# Mutating a minibinder against a bacterial DNA alkylation repair protein

The binder covers a mostly helical surface of its target, a bacterial DNA alkylation repair protein, where nonpolar side chains and an exposed tryptophan lie among charged residues. All structures and binding effects are computed, and only experiments could confirm them.

Target sequence: MHGVRRGRCLDHIFGVADSLLTDSDDMVQKGYGWMLKVASETYQQEVFEYVMKNKTSMPRTTLRYAIEKMPQDWRREAMKKDC

Starting 94-residue binder: SLDELFSLIQKSKKSKLKPKLKDAFKEVAELMIKFSGDDDDDEEDEFFFENADKFSDRTLLLIIFTPLVILVENNPNGEKSAKILEKLKEILAN

Here is the predicted structure of the unmutated complex.
């Protein structure tokens, strides 16, 4: 039952990101961006989806950290502005 | 459990935790290097370690929490990560 255990990990990880998403402090933005990068080594698809869902609210600093280890295609899509 | 630690982090107003938190971050970072094998190319780890005093205790706890979650869930020999988890819960519970 692999999906059940992975879902709980993701709830914790994204709960942290949600708690910090609105913070305007540059150090906080770098911190949780790095946190998302670390998570993407294990949950790359899920972190990508989180980034794409939240990219209009997510600071660009955080976004750049979070996608650093993703494939170039995915990094390009994540960095696109939707307007 | 991880649920318990996350709840404690969200509620905590404790101060003067930086020495203990810096120790925990170092332990977690070392375990992540062993787990991933990616030990030399991340200047961001050095940046966070050198600048840990600039984060609030709560923010630093939240940043430590995610790699700890990964270690606990993905390391079948995770005795050290489990000990770090329990240590953090004790620090926040008192």
């Amino acid at each position: 039952m692999h999906g059940v255990r992975r879902g709980r990990c993701l709830d914790h990880i994204f709960g942290v990101a949600d708690s910090l998403l609105t913070d305007s402090d540059d150090m906080v933005q770098k911190g949780y961006g790095w946190m998302l990068k670390v998570a993407s080594e294990t949950y790359q698809q899920e972190v990508f989806e989180y980034v794409m869902k939240n990219k209009t609210s997510m600071p660009r600093t955080t976004l750049r950290y979070a996608i650093e280890k993703m494939p170039q295609d995915w990094r390009r899509e994540a960095m696109k502005k939707d307007c | 459990s991880l649920d318990e630690l996350f709840s404690l982090i969200q509620k905590s107003k404790k101060s003067k935790l930086k020495p203990k938190l810096k120790d925990a971050f170092k332990e977690v970072a070392e375990l992540m290097i062993k787990f991933s094998g990616d030990d030399d190319d991340d200047e961001e780890d050095e940046f966070f370690f050198e600048n840990a005093d600039k984060f609030s205790d709560r923010t630093l706890l939240l940043i430590i929490f995610t790699p700890l979650v990964i270690l606990v869930e993905n390391n079948p020999n995770g005795e050290k990560s489990a000990k770090i988890l329990e240590k953090l819960k004790e620090i926040l519970a008192n």

Each round mutates the binder and is compared with the baseline, the best design up to that point.

## Round 1

With Asp3Tyr in helix 1, binding is expected to decrease. Asp3 forms a salt bridge with target Arg8 and a hydrogen bond to target His12. The variant cannot be placed reliably, but losing the negative charge is a plausible cause.

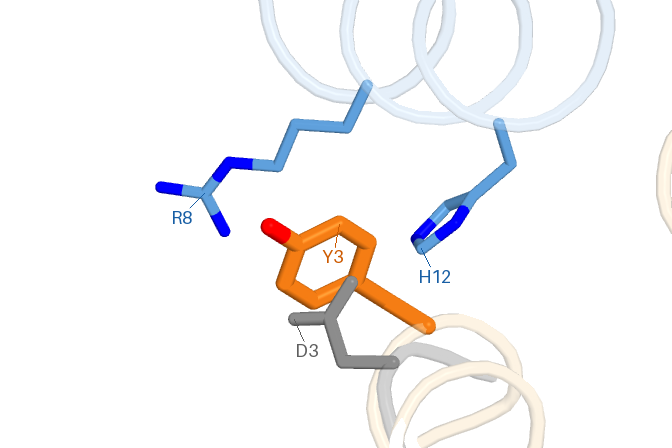
Asp3Tyr near target Arg8 and His12, with the old side chain gray, the new one orange and target residues blue. Each close-up shows one of several predicted models, with close polar atoms joined by dashes; the text counts only contacts that most of the models share.

## Round 2

Val69Met in helix 4 leaves the binder's predicted hold looser. Val69 rests against target Cys9 and His12. The longer methionine yields no dependable model of the complex, so the cause is unknown.

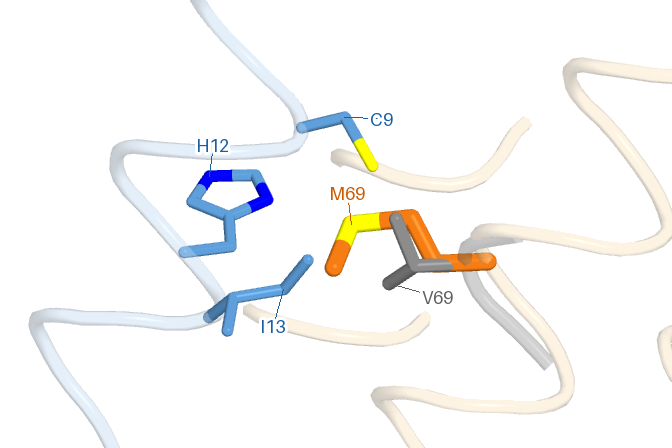
Val69Met near target Cys9, His12 and Ile13.

## Round 3

With Glu44Lys in helix 3, the binder is predicted to underperform the baseline. Glu44 contacts target Trp34 and Tyr65 and pairs with target Lys37, although it lies near the like-charged target Glu68. The variant's position is uncertain, but charge reversal presumably forfeits the Lys37 salt bridge.

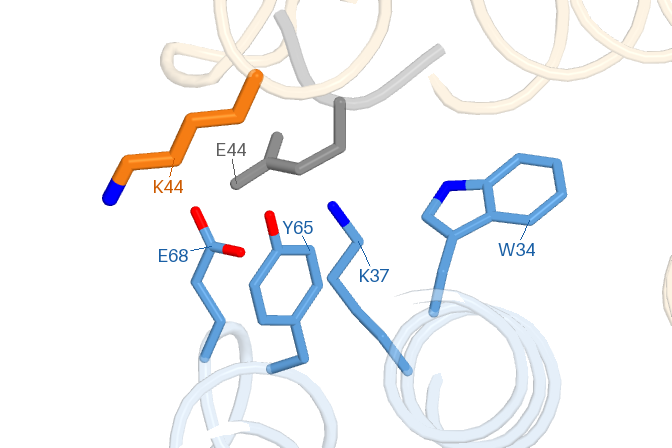
Glu44Lys near target Trp34, Lys37, Tyr65 and Glu68.

## Round 4

Leu2Thr in helix 1 is computed to be unfavorable for binding. Leu2 lies against target His12. No reliable arrangement emerges with threonine, which is more polar and generally less suited to helices.

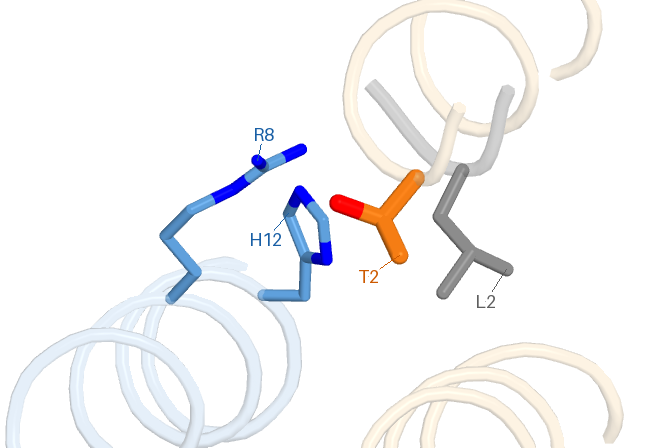
Leu2Thr, overlaid on the baseline's pose, near target Arg8 and His12.

## Round 5

For Leu62Phe in helix 4, predicted binding goes down. Leu62 meets the nonpolar target residues Val16 and Leu20. A rigid ring may fit poorly here, though the modelled complex is too uncertain to tell.

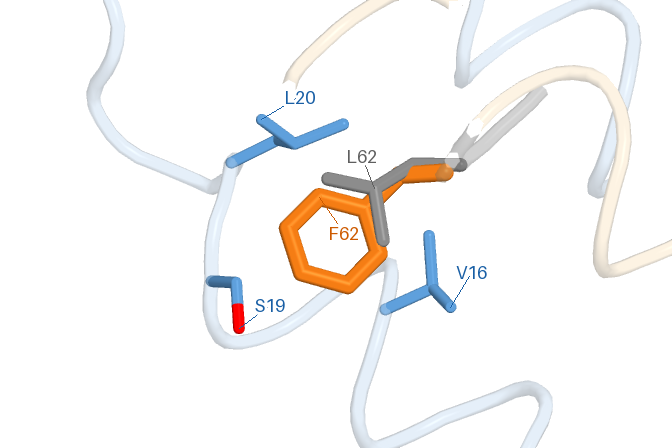
Leu62Phe near target Val16, Ser19 and Leu20.

## Round 6

With Asp3Ser, binding is expected to decrease, and the binder's placement is unresolved. Serine, like tyrosine, can form hydrogen bonds but cannot replace the salt bridge to target Arg8. Together, the two variants suggest that charge matters here.

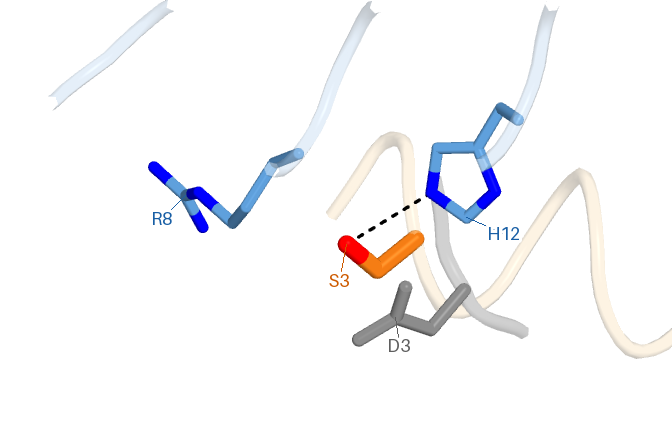
Asp3Ser near target Arg8 and His12.

## Round 7

Asp40Ser, Lys54Arg, Pro67Leu and Val69Met together leave the predicted hold far tighter, and all are carried forward.

In helix 4, Pro67 only grazes target Trp34 and Val38, whereas leucine packs against both and should suit the helix better. Met69 adds target Ile13 to valine's partners. Arg54 retains lysine's contact with target Met27, and loop residue Ser40 just reaches target Lys69. Binder Phe48 and Phe49 gain nonpolar contacts, while binder Asp38 loses its salt bridge to target Lys69.

No mutation can be credited individually. Val69Met alone lowered predicted binding, so either its effect depends on context or the others outweigh it.

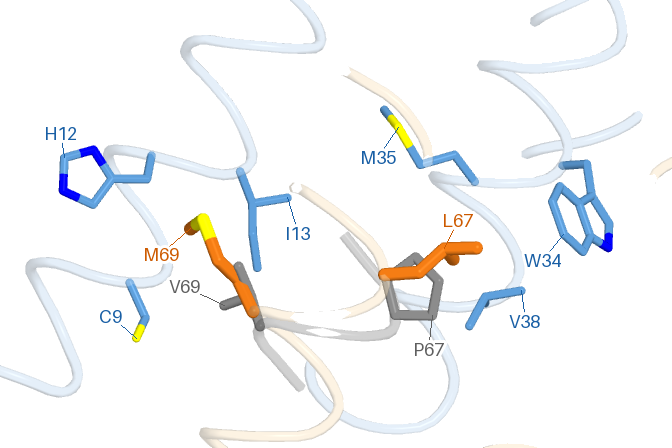
Val69Met and Pro67Leu near target Cys9, His12, Ile13, Trp34, Met35 and Val38.

## Round 8

With Arg54Val, Phe55Gln, Ile63Leu and Ile70Tyr, the binder is predicted to fall far short of the baseline. The original residues cover target Met27, Gly31, Val38 and Ala39. Polar groups at 55 and 70 may suit this nonpolar surface poorly, but no trustworthy structure emerges and the effects cannot be separated.

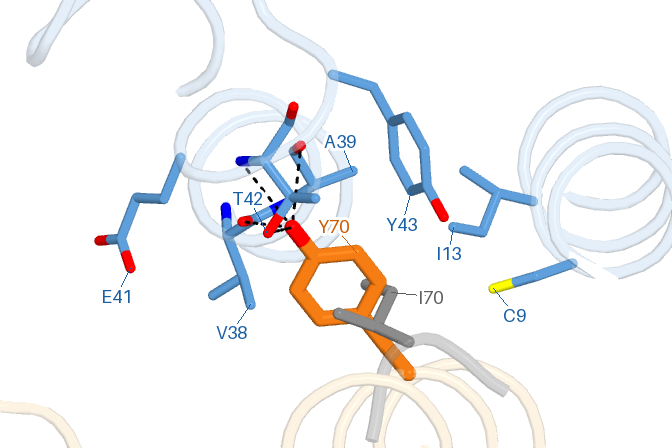
Ile70Tyr near target Ile13, Val38, Ala39 and Thr42.

## Round 9

Gly78Glu is computed to be favorable for binding and joins the baseline. This loop position has no persistent target contact before or after. Binder Asp3 gains packing against target His12 and binder Met69 loses target Cys9, but these shifts do not explain the improvement.

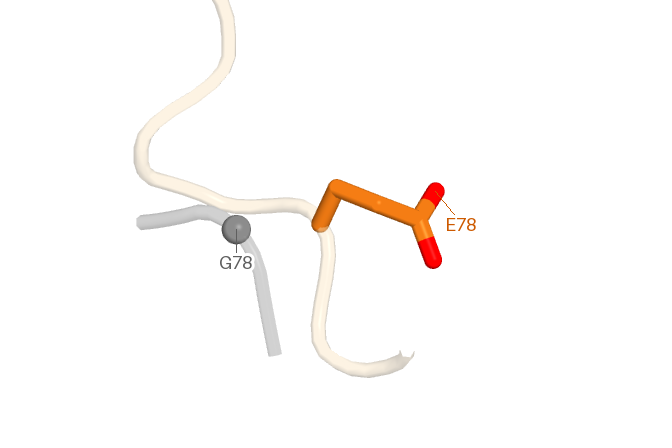
Gly78Glu, with no target residue close enough to be drawn.

## Round 10

For Phe55Leu, in the loop before helix 4, predicted binding drops sharply. Phenylalanine covers target Met27 and Gly31, while leucine keeps Met27 but trades Gly31 for Val28. Despite new contacts elsewhere, binder Phe6 loses target Gly15 and Val16. A flat ring may be the better fit over a glycine, which has no side chain.

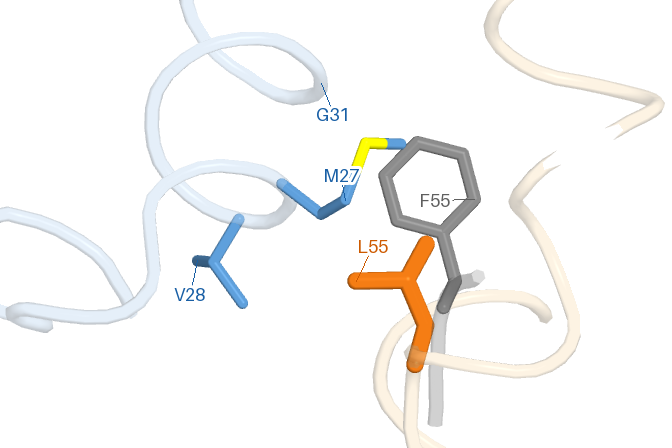
Phe55Leu near target Met27, Val28 and Gly31.

## Round 11

With Phe25Lys, Glu44Val, Phe55Val and Ile70Leu, binding is expected to decrease greatly. The set removes rings from target Trp34 and Gly31, eliminates the charge paired with target Lys37, and reshapes the side chain facing target Ile13, Val38 and Ala39. Any of these could contribute, and the new contacts cannot be established.

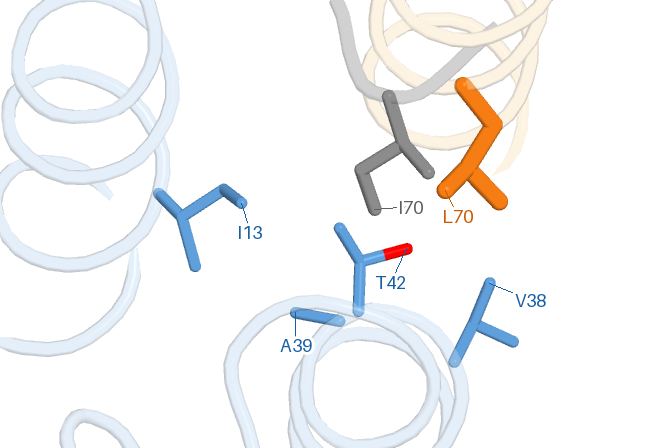
Ile70Leu near target Ile13, Val38, Ala39 and Thr42.

## Round 12

Phe48Tyr, Phe49Ile, Thr59Val and Val72Asp leave the predicted hold far looser. In helix 3, Tyr48 gains hydrogen bonds to target Tyr65 and the target Lys30 backbone but gives up target Met27 and Gly31, while Ile49 loses target Trp34. Val59 keeps target Val28, and Asp72 loses a faint contact with target Arg5. Binder Phe6 again leaves target Gly15 and Val16. The lost packing may outweigh the new hydrogen bonds.

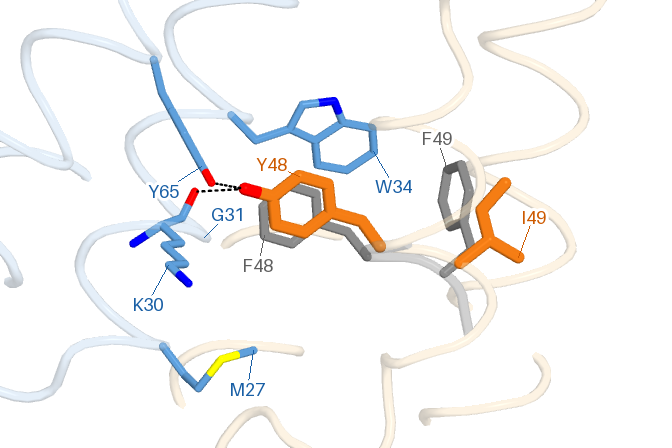
Phe48Tyr and Phe49Ile near target Met27, Lys30, Gly31, Trp34 and Tyr65.

## Round 13

With Asp45Ala in helix 3, the binder is predicted to track the baseline closely. Aspartate packs against and hydrogen-bonds to target Trp34, which alanine only brushes. Binder Met32 gains contact with that ring as binder Phe49 loses it. The hydrogen bond appears dispensable, but the baseline keeps Asp45.

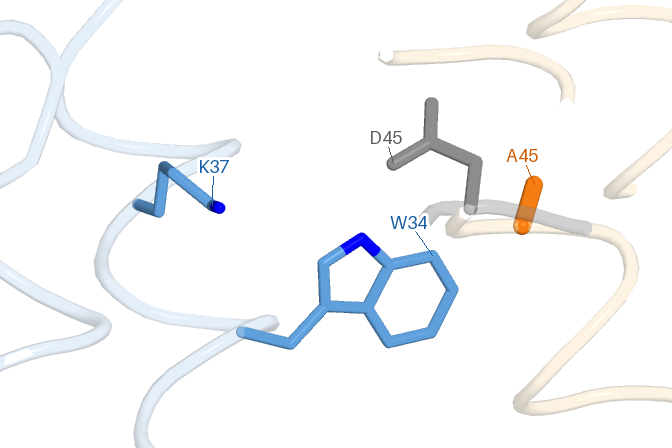
Asp45Ala near target Trp34 and Lys37.

## Round 14

Glu44Lys, now on the current baseline, is computed to be strongly unfavorable for binding. Lysine turns the repulsion with target Glu68 into a salt bridge but abandons target Trp34, Tyr65 and Lys37. The original partners appear to be worth more, consistent with round 3.

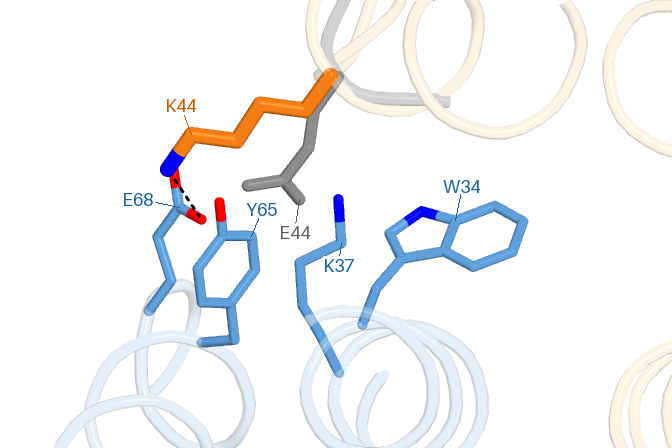
Glu44Lys near target Trp34, Lys37, Tyr65 and Glu68.

## Round 15

For Thr66Gly in helix 4, predicted binding rises sharply, and the mutation is kept. Threonine presses against target Ile13 and Met35, whereas glycine makes only light contact with them and target Val16. Its neighbors gain contacts: Thr59 with target Leu20, Leu62 with target Ser19, and Leu67 with target Met35. Removing the side chain may let the helix settle closer, offsetting glycine's usual cost to helix stability.

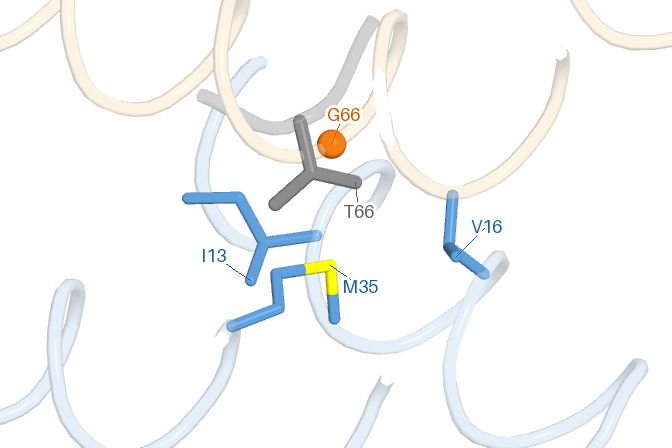
Thr66Gly near target Ile13, Val16 and Met35.

## Round 16

With Met32Ile in helix 2, binding is expected to decrease. Both side chains contact target Val38. Binder Asp39 loses a backbone hydrogen bond to target Lys69, while binder Asp38 and Asp41 gain salt bridges and Asp41 approaches the like-charged target Glu41. These mixed changes offer no clear explanation.

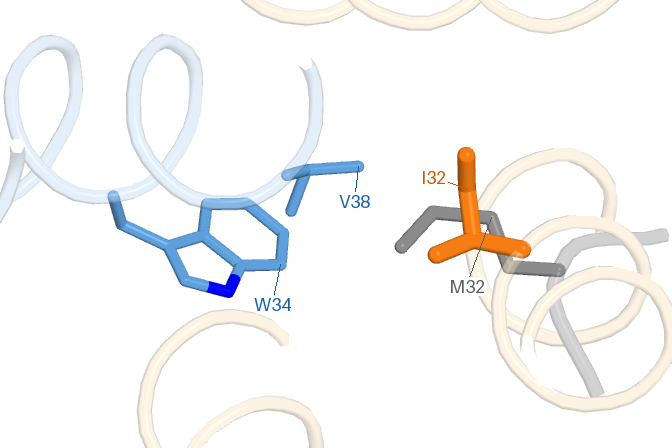
Met32Ile near target Trp34 and Val38.

## Round 17

Phe6Leu, Glu44Val, Asp45Leu and Thr59Glu leave the predicted hold far looser. Leu6 keeps target His12 but loses target Gly15 and Val16. Val44 retains target Trp34 without Tyr65 or the Lys37 salt bridge, and Leu45 loses Trp34. Glu59 preserves threonine's packing but brings a negative charge near target Asp23. Lost contacts and repulsion may both contribute.

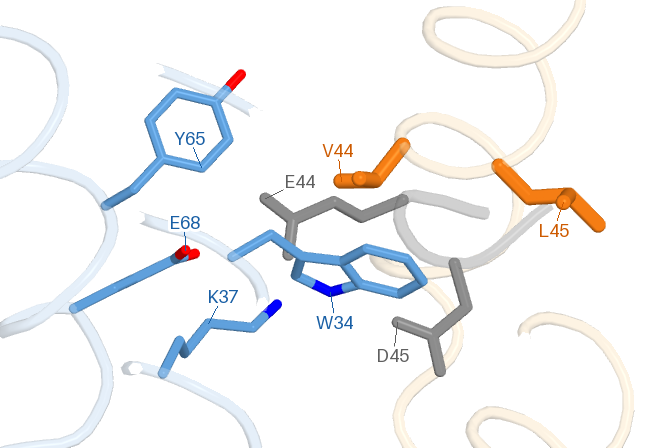
Glu44Val and Asp45Leu near target Trp34, Lys37, Tyr65 and Glu68.

## Round 18

With Leu2Tyr, the binder is predicted to track the baseline closely, and Leu2 stays. Tyrosine only skims target His12, so close packing here appears optional. Threonine's earlier penalty may therefore reflect helix preference or the different baseline.

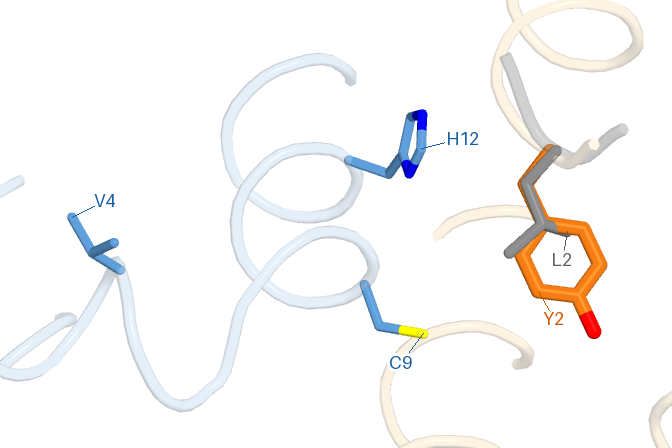
Leu2Tyr near target Val4, Cys9 and His12.

## Final design

The best design, from round 15, carries Asp40Ser, Lys54Arg, Thr66Gly, Pro67Leu, Val69Met and Gly78Glu. It is predicted to bind far better than the start, with a confidently modelled interface.

Final sequence: SLDELFSLIQKSKKSKLKPKLKDAFKEVAELMIKFSGDDSDDEEDEFFFENADRFSDRTLLLIIFGLLMILVENNPNEEKSAKILEKLKEILAN

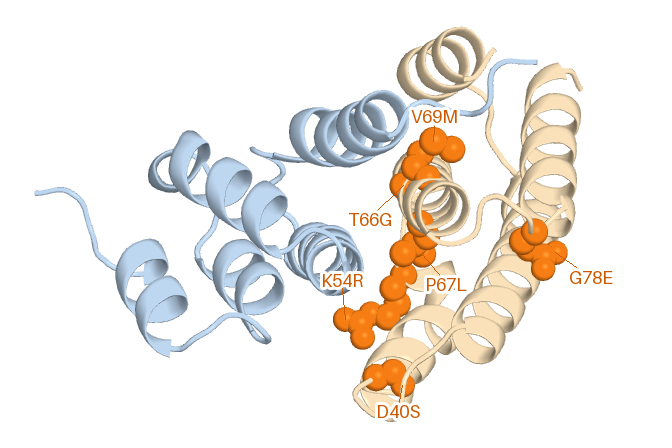
The final complex, with the target pale blue, the binder pale orange and side chains that differ from the start as orange spheres.

## What the target wants

The predictions favor a closely fitted, largely nonpolar helix 4. Glycine at binder position 66 leaves room for target Ile13 and Met35, flanked by Leu62, Leu67, Met69 and Ile70. Leu67 and Met69 are supported only as part of a group.

They also favor aromatic rings over the target's glycines: binder Phe55 and Phe48 on Met27 and Gly31, and binder Phe6 on Gly15 and Val16. Only Phe55 is tested alone. Binder Phe25, Phe48 and Phe49 surround target Trp34.

Acidic side chains are preferred at binder positions 3 and 44, opposite target Arg8 and Lys37. Binder Glu78 helps for unexplained reasons, while positions 2 and 45 tolerate some change.

The predictions argue against neutralizing Asp3, reversing the charge of Glu44, shrinking Phe55, or placing phenylalanine at 62, isoleucine at 32 or threonine at 2. New salt bridges and hydrogen bonds do not appear to repay the loss of established packing.